The target is a RidA family protein from Alphaproteobacteria.

Target sequence: MEKSNIQVKGIYPAKGYSHVVRTGPIVWTSGLVSHDVDGQIVGRGDIGAQVEQVYHNMKEALGTCGLDFSDVVKITMFATNILFRPAIMEARSRYFPTNPPASSFFVVTALSSANQLFEMEAMALAPE

Starting nanobody, numbered sequentially along the chain: QVQLVESGGGLVQAGGSLRLSCAASGFTVGTYGSHWYRQAPGKEREWVAAIYSIGGSTHYADSVKGRFTISRDNAKNTVYLQMNSLKPEDTAVYYCNVVRVGDYDDVDNYWGQGTQVTVSA

The two are predicted to dock like this:
């Protein structure tokens, strides 16, 4: 089974890891955070804006394998404050309106930068 | 009991404006995320605009950016969609949607019955 390591051109650069790894029909993303193609934080202090940017980055990442949100089978979400949960679940409901993926949500003390409020990773399955 | 009632639809000439209202009862609209969707005849329902519960950030579908504005008036318990520079392709039934987030990852989606917007050439 072949393994492909992919850097996504439409999002912030990754150094020392891959944005996407594909093994056969299984696709894995790294944890995605609210930075733009220039590596700048989007939505400083604004959970809604950060969630939207993370979904934008996820769309770009899935797109490298010809997939979209309907191909996602598992998401894992991290937030730095429990008070962000309503905004995060609102977005989940909109981006996964039918047959939603398996879902985990955690509050953590911090992400890689103090300005990051939300992080999401996904596992997807390419159709045969 | 949660209810959403849309109003403000109608017939308008291309280039015109309409303001849709979504009156909420049974909950406080500022507590939850609010959305507008639309469905044209023979098409699937599509998302139009969102206003987040926290922070009040607004986001729009590419097809309506710069022309539509979602807003919320907590005192009137009402969500609005201001539609400017209307085009015939904006013709659809417009639905208000509110997402209630429960204690345990669960979500409840509430929908109004819709209001018709018709834009003539």
């Amino acid at each position: 089974m072949e393994k492909s390591n992919i850097q996504v051109k439409g999002i912030y650069p990754a150094k020392g890891y891959s944005h996407v790894v594909r093994t056969g029909p299984i696709v894995w993303t790294s944890g995605l955070v609210s930075h733009d193609v220039d590596g700048q934080i989007v939505g400083r202090g604004d959970i809604g804006a950060q969630v939207e940017q993370v979904y934008h980055n996820m769309k770009e990442a899935l797109g490298t394998c010809g997939l979209d949100f309907s191909d996602v089978v598992k998401i894992t979400m991290f937030a730095t404050n429990i008070l962000f949960r309503p905004a995060i679940m609102e977005a989940r409901s909109r981006y996964f309106p039918t047959n939603p993926p398996a879902s985990s949500f955690f509050v953590v003390t911090a992400l890689s930068s103090a300005n990051q409020l939300f992080e999401m990773e996904a596992m997807a399955l390419a159709p045969e | 009991q949660v209810q959403l009632v849309e109003s403000g639809g109608g017939l308008v000439q291309a280039g015109g404006s309409l303001r849709l209202s979504c009156a909420a009862s049974g909950f406080t609209v500022g507590t939850y995320g609010s959305h507008w969707y639309r469905q044209a005849p023979g098409k699937e329902r599509e998302w139009v605009a969102a206003i987040y519960s926290i922070g009040g950030s607004t986001h729009y579908a590419d097809s309506v950016k710069g022309r539509f504005t979602i807003s919320r008036d907590n005192a009137k318990n009402t969500v609005y969609l201001q539609m400017n520079s209307l085009k015939p392709e904006d013709t659809a039934v417009y639905y208000c949607n509110v997402v209630r987030v429960g204690d345990y990852d669960d979500v409840d989606n509430y929908w109004g019955q819709g209001t018709q917007v018709t834009v003539s050439a």

All structures here were computed, and the effects on binding are predictions that have not been tested at the bench.

## Gly33 to Asp

The first mutant changed the binder's Gly33 to Asp, in CDR1, where the glycine backbone hydrogen-bonded to target Glu90. Predicted affinity decreased sharply, and the starting sequence remained the working design. The nanobody could no longer be placed reliably on the target, probably because the new carboxylate both crowded and repelled Glu90.

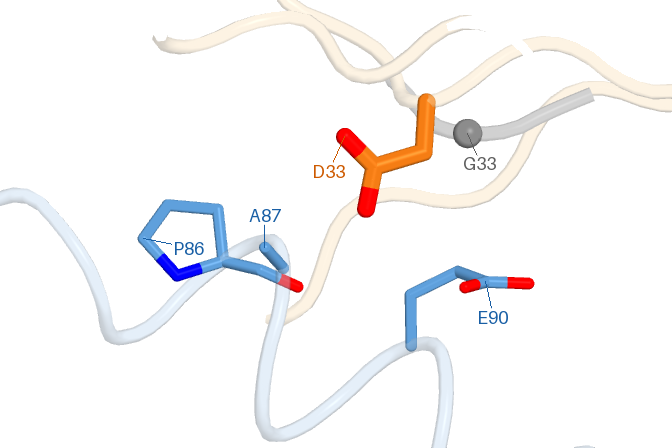
Binder Gly33 to Asp, with the old residue in gray, the new one in orange, and target Pro86, Ala87 and Glu90 in blue. Only one of the repeated predictions is pictured each time, with dashes for its possible hydrogen bonds; the text counts only contacts that most of the models share.

## Val99 to Ala

In CDR3, Val99 rested against target Glu90 and was trimmed to Ala. Predicted affinity was essentially unchanged, and valine stayed. Alanine still reached Glu90, although binder Ser53 lost its backbone hydrogen bond to that residue and binder Ile54 slipped off target Pro86. The extra bulk of valine apparently counted for little.

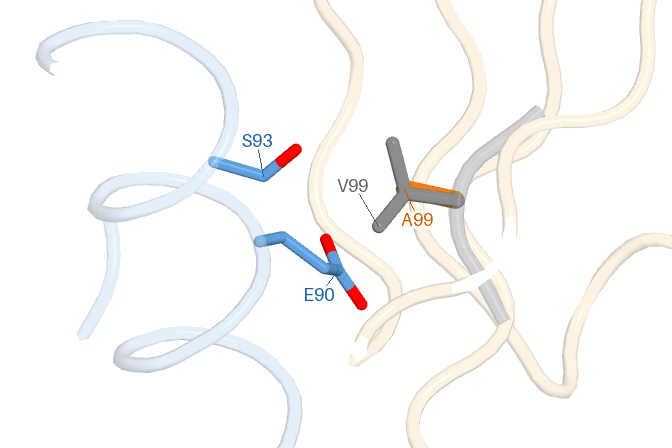
Binder Val99 to Ala, beside target Glu90 and Ser93.

## Ile54 to Val

Ile54 in CDR2, which lay against target Ile47 and Pro86, was changed to Val. This mutant was a better predicted binder and became the working design. Valine kept those contacts and added target Ala87, suggesting that the shorter branched side chain settled more snugly into this hydrophobic patch.

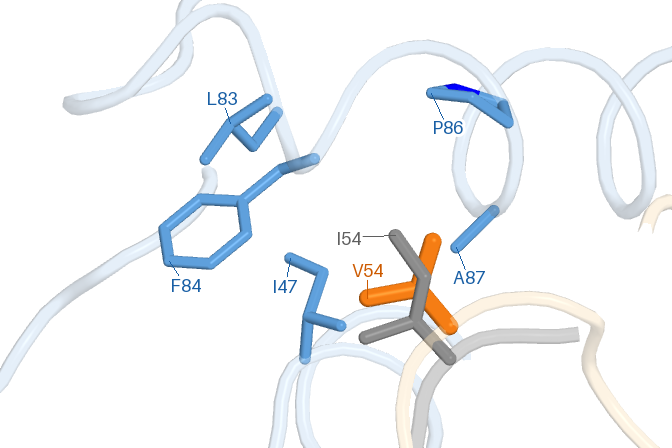
Binder Ile54 to Val, among target Ile47, Leu83, Phe84, Pro86 and Ala87.

## Val54 to Gln

The next change, Val54 to Gln, replaced the binder side chain now seated on target Ile47, Pro86 and Ala87. It was expected to reduce affinity and was not kept. Glutamine only grazed target Ile47, Leu83 and Phe84. A longer side chain ending in an amide was probably a poor match for this nonpolar surface.

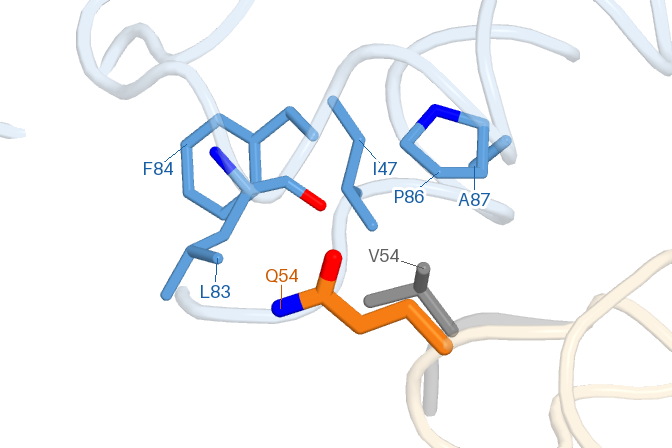
Binder Val54 to Gln, with target Ile47, Leu83, Phe84, Pro86 and Ala87.

## Ser53 to Ala

Binder Ser53, in CDR2, hydrogen-bonded to target Glu90 through its backbone and its hydroxyl. When it was changed to Ala, predicted affinity decreased, so serine was retained. Alanine made no consistent contact with the target, and packing was also lost between binder His35 and target Arg94, and between binder Val54 and target Ala87. The hydroxyl likely helped hold the loop against the target helix.

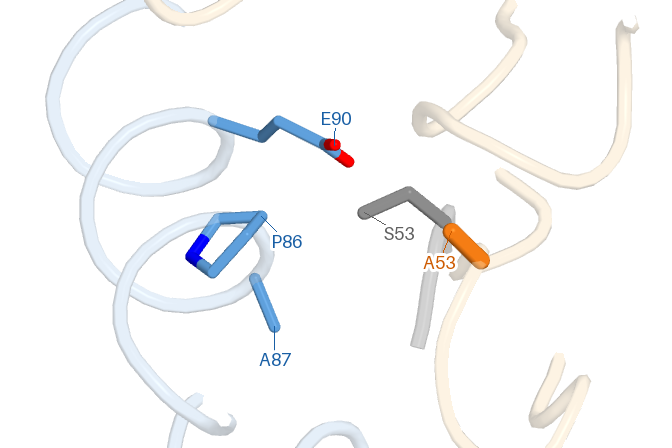
Binder Ser53 to Ala, near target Pro86, Ala87 and Glu90.

## Gly102 to Leu

Gly102 in CDR3, whose backbone hydrogen-bonded to target Arg85, was changed to Leu. The mutant was about as good a predicted binder as the working design, which kept its glycine. The backbone bond survived and the leucine side chain found no partner, presumably because it pointed away from the target.

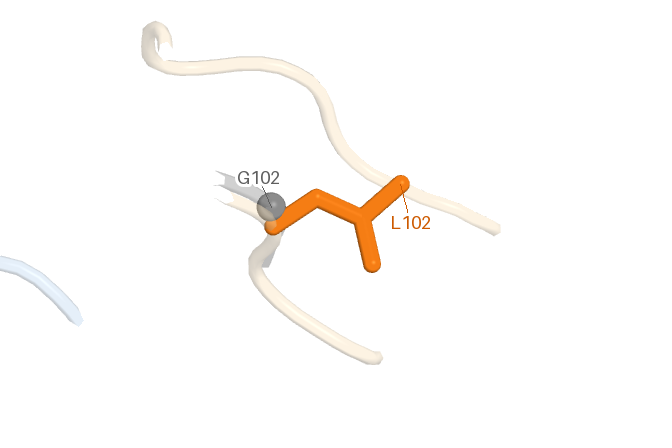
Binder Gly102 to Leu, with no target residue near enough to be shown.

## Asp105 to Leu

Asp105 in CDR3 formed a salt bridge with target Arg85, leaned on Met89 and made a backbone hydrogen bond to Arg92. Changing it to Leu increased predicted affinity, and the leucine was carried forward with Val54.

Leucine gave up the salt bridge but preserved the other contacts and also reached target Ser103. Nearby, binder Tyr104 gained a backbone hydrogen bond to target Arg85, and binder Val107 came against target Met89. Nonpolar packing around the methionine seems to have been worth more than the charge pair, perhaps because a carboxylate is costly to strip of water and Arg85 found another partner.

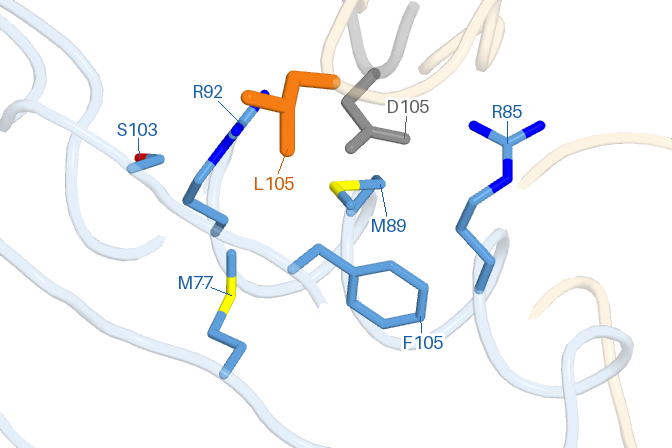
Binder Asp105 to Leu, among target Met77, Arg85, Met89, Arg92, Ser103 and Phe105.

## Ala50 to Pro

At the start of CDR2, Ala50 made only glancing contact with target Arg94 and was changed to Pro. The result was a much poorer predicted binder, which was set aside. Proline had no lasting contact with the target. Binder Tyr52 shifted from target Ala91 to Glu90, while binder Val54 and His59 lost their packing with target Ala87 and Ala49, respectively. Proline restricts the backbone and lacks an amide hydrogen, so it may have distorted the strand that supports CDR2.

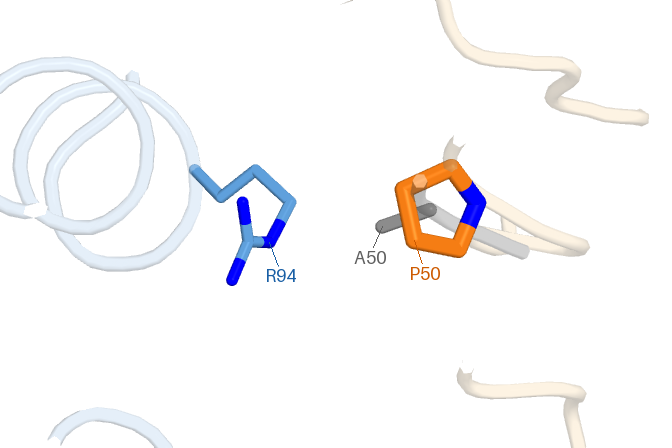
Binder Ala50 to Pro, next to target Arg94.

## Leu105 to Tyr

Binder Leu105, nestled against target Met89 and Ser103 with its backbone bonded to Arg92, was changed to Tyr. Predicted affinity decreased steeply, and leucine stayed. Tyrosine lost those interactions and merely brushed target Arg85 and Arg92. The likeliest explanation is that a site able to hold aspartate or leucine had too little room for a rigid aromatic ring.

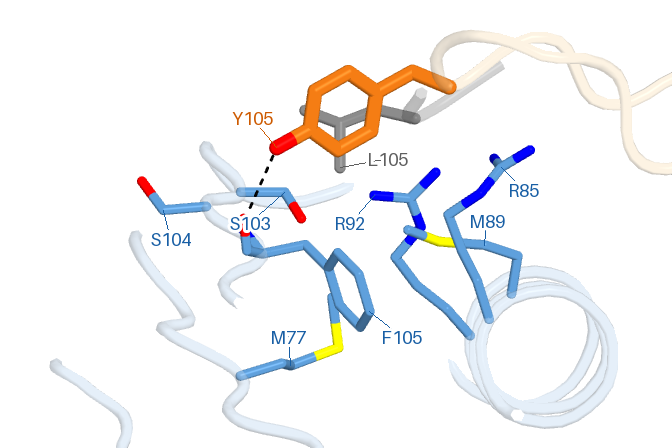
Binder Leu105 to Tyr, with target residues including Arg85, Met89, Arg92 and Ser103.

## Gly102 to Val

This mutant changed binder Gly102 to Val, at the site of a backbone hydrogen bond to target Arg85. The change was expected to reduce affinity greatly and was dropped. Valine hardly reached Arg85, which bonded to the backbone of binder Asp103 instead, and binder Leu105 lost its hold on target Met89, Arg92 and Ser103.

Because leucine had been tolerated here, size alone is an unlikely cause. Valine branches close to the backbone and may have forced a different loop shape. However, leucine was tried while position 105 was still Asp, so the surrounding sequence could also have mattered.

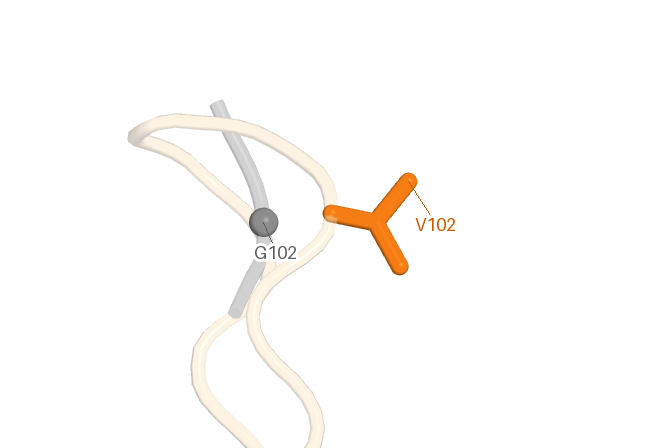
Binder Gly102 to Val, with no target residue close enough to appear.

## Tyr52 to Asn

Tyr52 in CDR2 lay across target Gly48, Glu52, Ala87 and Ala91, and hydrogen-bonded to target Glu52 and Arg94. With Tyr52 changed to Asn, the nanobody was a far poorer predicted binder, so tyrosine was kept. No dependable bound arrangement emerged for the mutant. Asparagine was probably too short to cover the small residues on these helices or to reach the charged partners of the tyrosine.

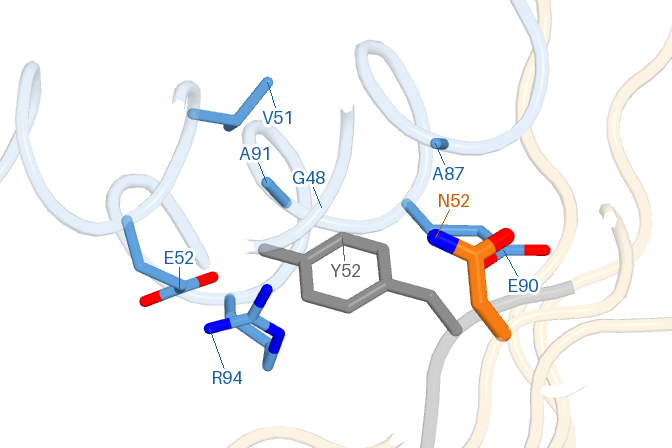
Binder Tyr52 to Asn, with target residues including Gly48, Glu52, Ala87, Ala91 and Arg94.

## Ser53 to Ala alongside Leu105

Binder Ser53 to Ala came up again, now with Leu105 in place and the serine still bonded to target Glu90 through backbone and side chain. Predicted affinity decreased here too, leaving the working design as it was. Alanine only skimmed Glu90, against which binder Tyr52 now packed, and binder Val54 lost contact with target Pro86 and Ala87. The repeated result supports a role for the hydroxyl in positioning CDR2.

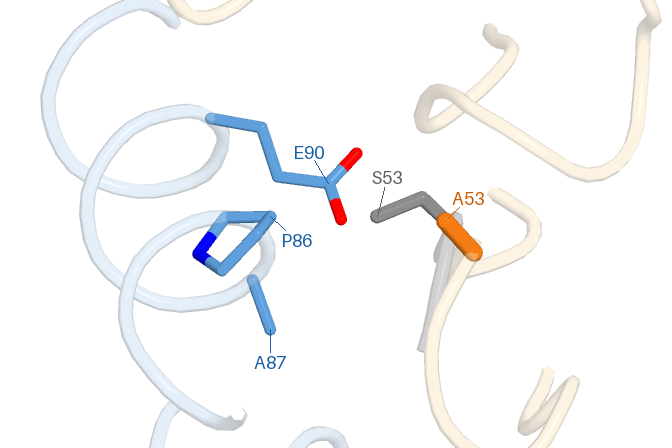
Binder Ser53 to Ala, shown with target Pro86, Ala87 and Glu90.

## Ala50 to Glu

Binder Ala50, just within reach of target Arg94, was next changed to Glu. This was expected to reduce affinity, and alanine remained. The glutamate formed a salt bridge with Arg94 but also sat close to target Glu52. Repulsion between the acids, perhaps with crowding at a position suited to a small residue, may have outweighed the new pairing.

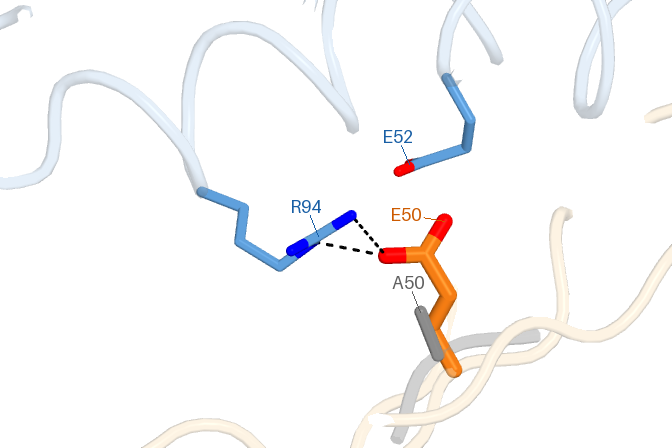
Binder Ala50 to Glu, near target Glu52 and Arg94.

## Tyr104 to Thr

Tyr104 in CDR3, which met target Arg85 through a backbone hydrogen bond, was changed to Thr. The mutant was a poorer predicted binder and went no further. Threonine made the same bond, so the contacts do not explain the loss. The aromatic ring might have helped to shape the loop.

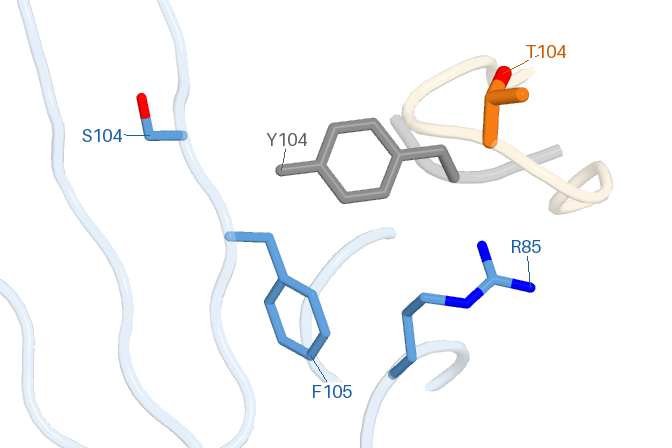
Binder Tyr104 to Thr, beside target Arg85, Ser104 and Phe105.

## His35 to Asn

His35 in CDR1 sat against target Arg94 and was changed to Asn. The change was expected to enhance affinity and entered the working design. Asparagine touched Arg94 only lightly, while binder Val107 regained packing with target Ser93. These contacts do not clearly account for the gain, though a smaller residue may have let the surrounding surfaces fit together more easily.

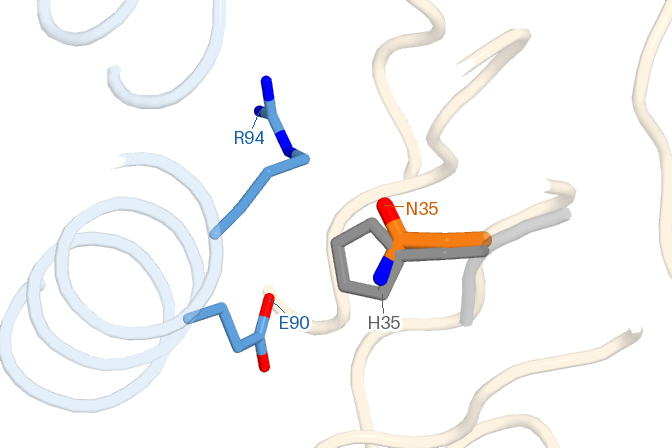
Binder His35 to Asn, near target Glu90 and Arg94.

## The final design

The best design combined Ile54 to Val, Asp105 to Leu and His35 to Asn. It was a far better predicted binder than the starting nanobody, and its interface was modeled with confidence.

Final sequence: QVQLVESGGGLVQAGGSLRLSCAASGFTVGTYGSNWYRQAPGKEREWVAAIYSVGGSTHYADSVKGRFTISRDNAKNTVYLQMNSLKPEDTAVYYCNVVRVGDYLDVDNYWGQGTQVTVSA

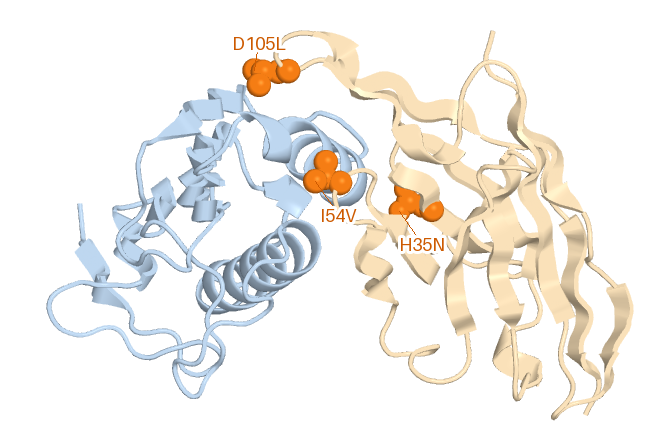
The whole final complex, with the target in pale blue, the binder in pale orange and the side chains that differ from the start as orange spheres.

## What this target wants from a binder

The predictions favor a binder that grips the target's helical face around Glu90 and Arg94. Binder Gly33 and Ser53 hydrogen-bonded to target Glu90, while the ring of binder Tyr52 spanned neighboring helices and its side chain reached target Glu52 and Arg94. These positions appear to need a glycine, a small hydroxyl-bearing residue and a hydrogen-bonding aromatic, respectively. Around target Arg94, which framework Tyr37 and Trp47 also contacted in the final model, Asn was preferred to His at binder position 35, and Ala to Pro or Glu at 50.

The models also favor aliphatic side chains of well-matched size: Val at binder position 54, against target Ile47 and Pro86, and Leu at 105, against target Met89 and Ser103. CDR3 did best when it engaged target Arg85 and Arg92 through its backbone, with Gly102 and Tyr104 retained, although Leu at 102 and Ala at 99 were tolerated in earlier designs.

On the binder, the predictions argue against acids at 33 or 50, near the target's own glutamates, a long polar side chain at 54 and an aromatic ring at 105. They also disfavor Pro at 50 and Val at 102, which likely disturb the backbone. Salt bridges were no guarantee of higher predicted affinity, since at both 50 and 105 an uncharged residue did better than the acid that formed one.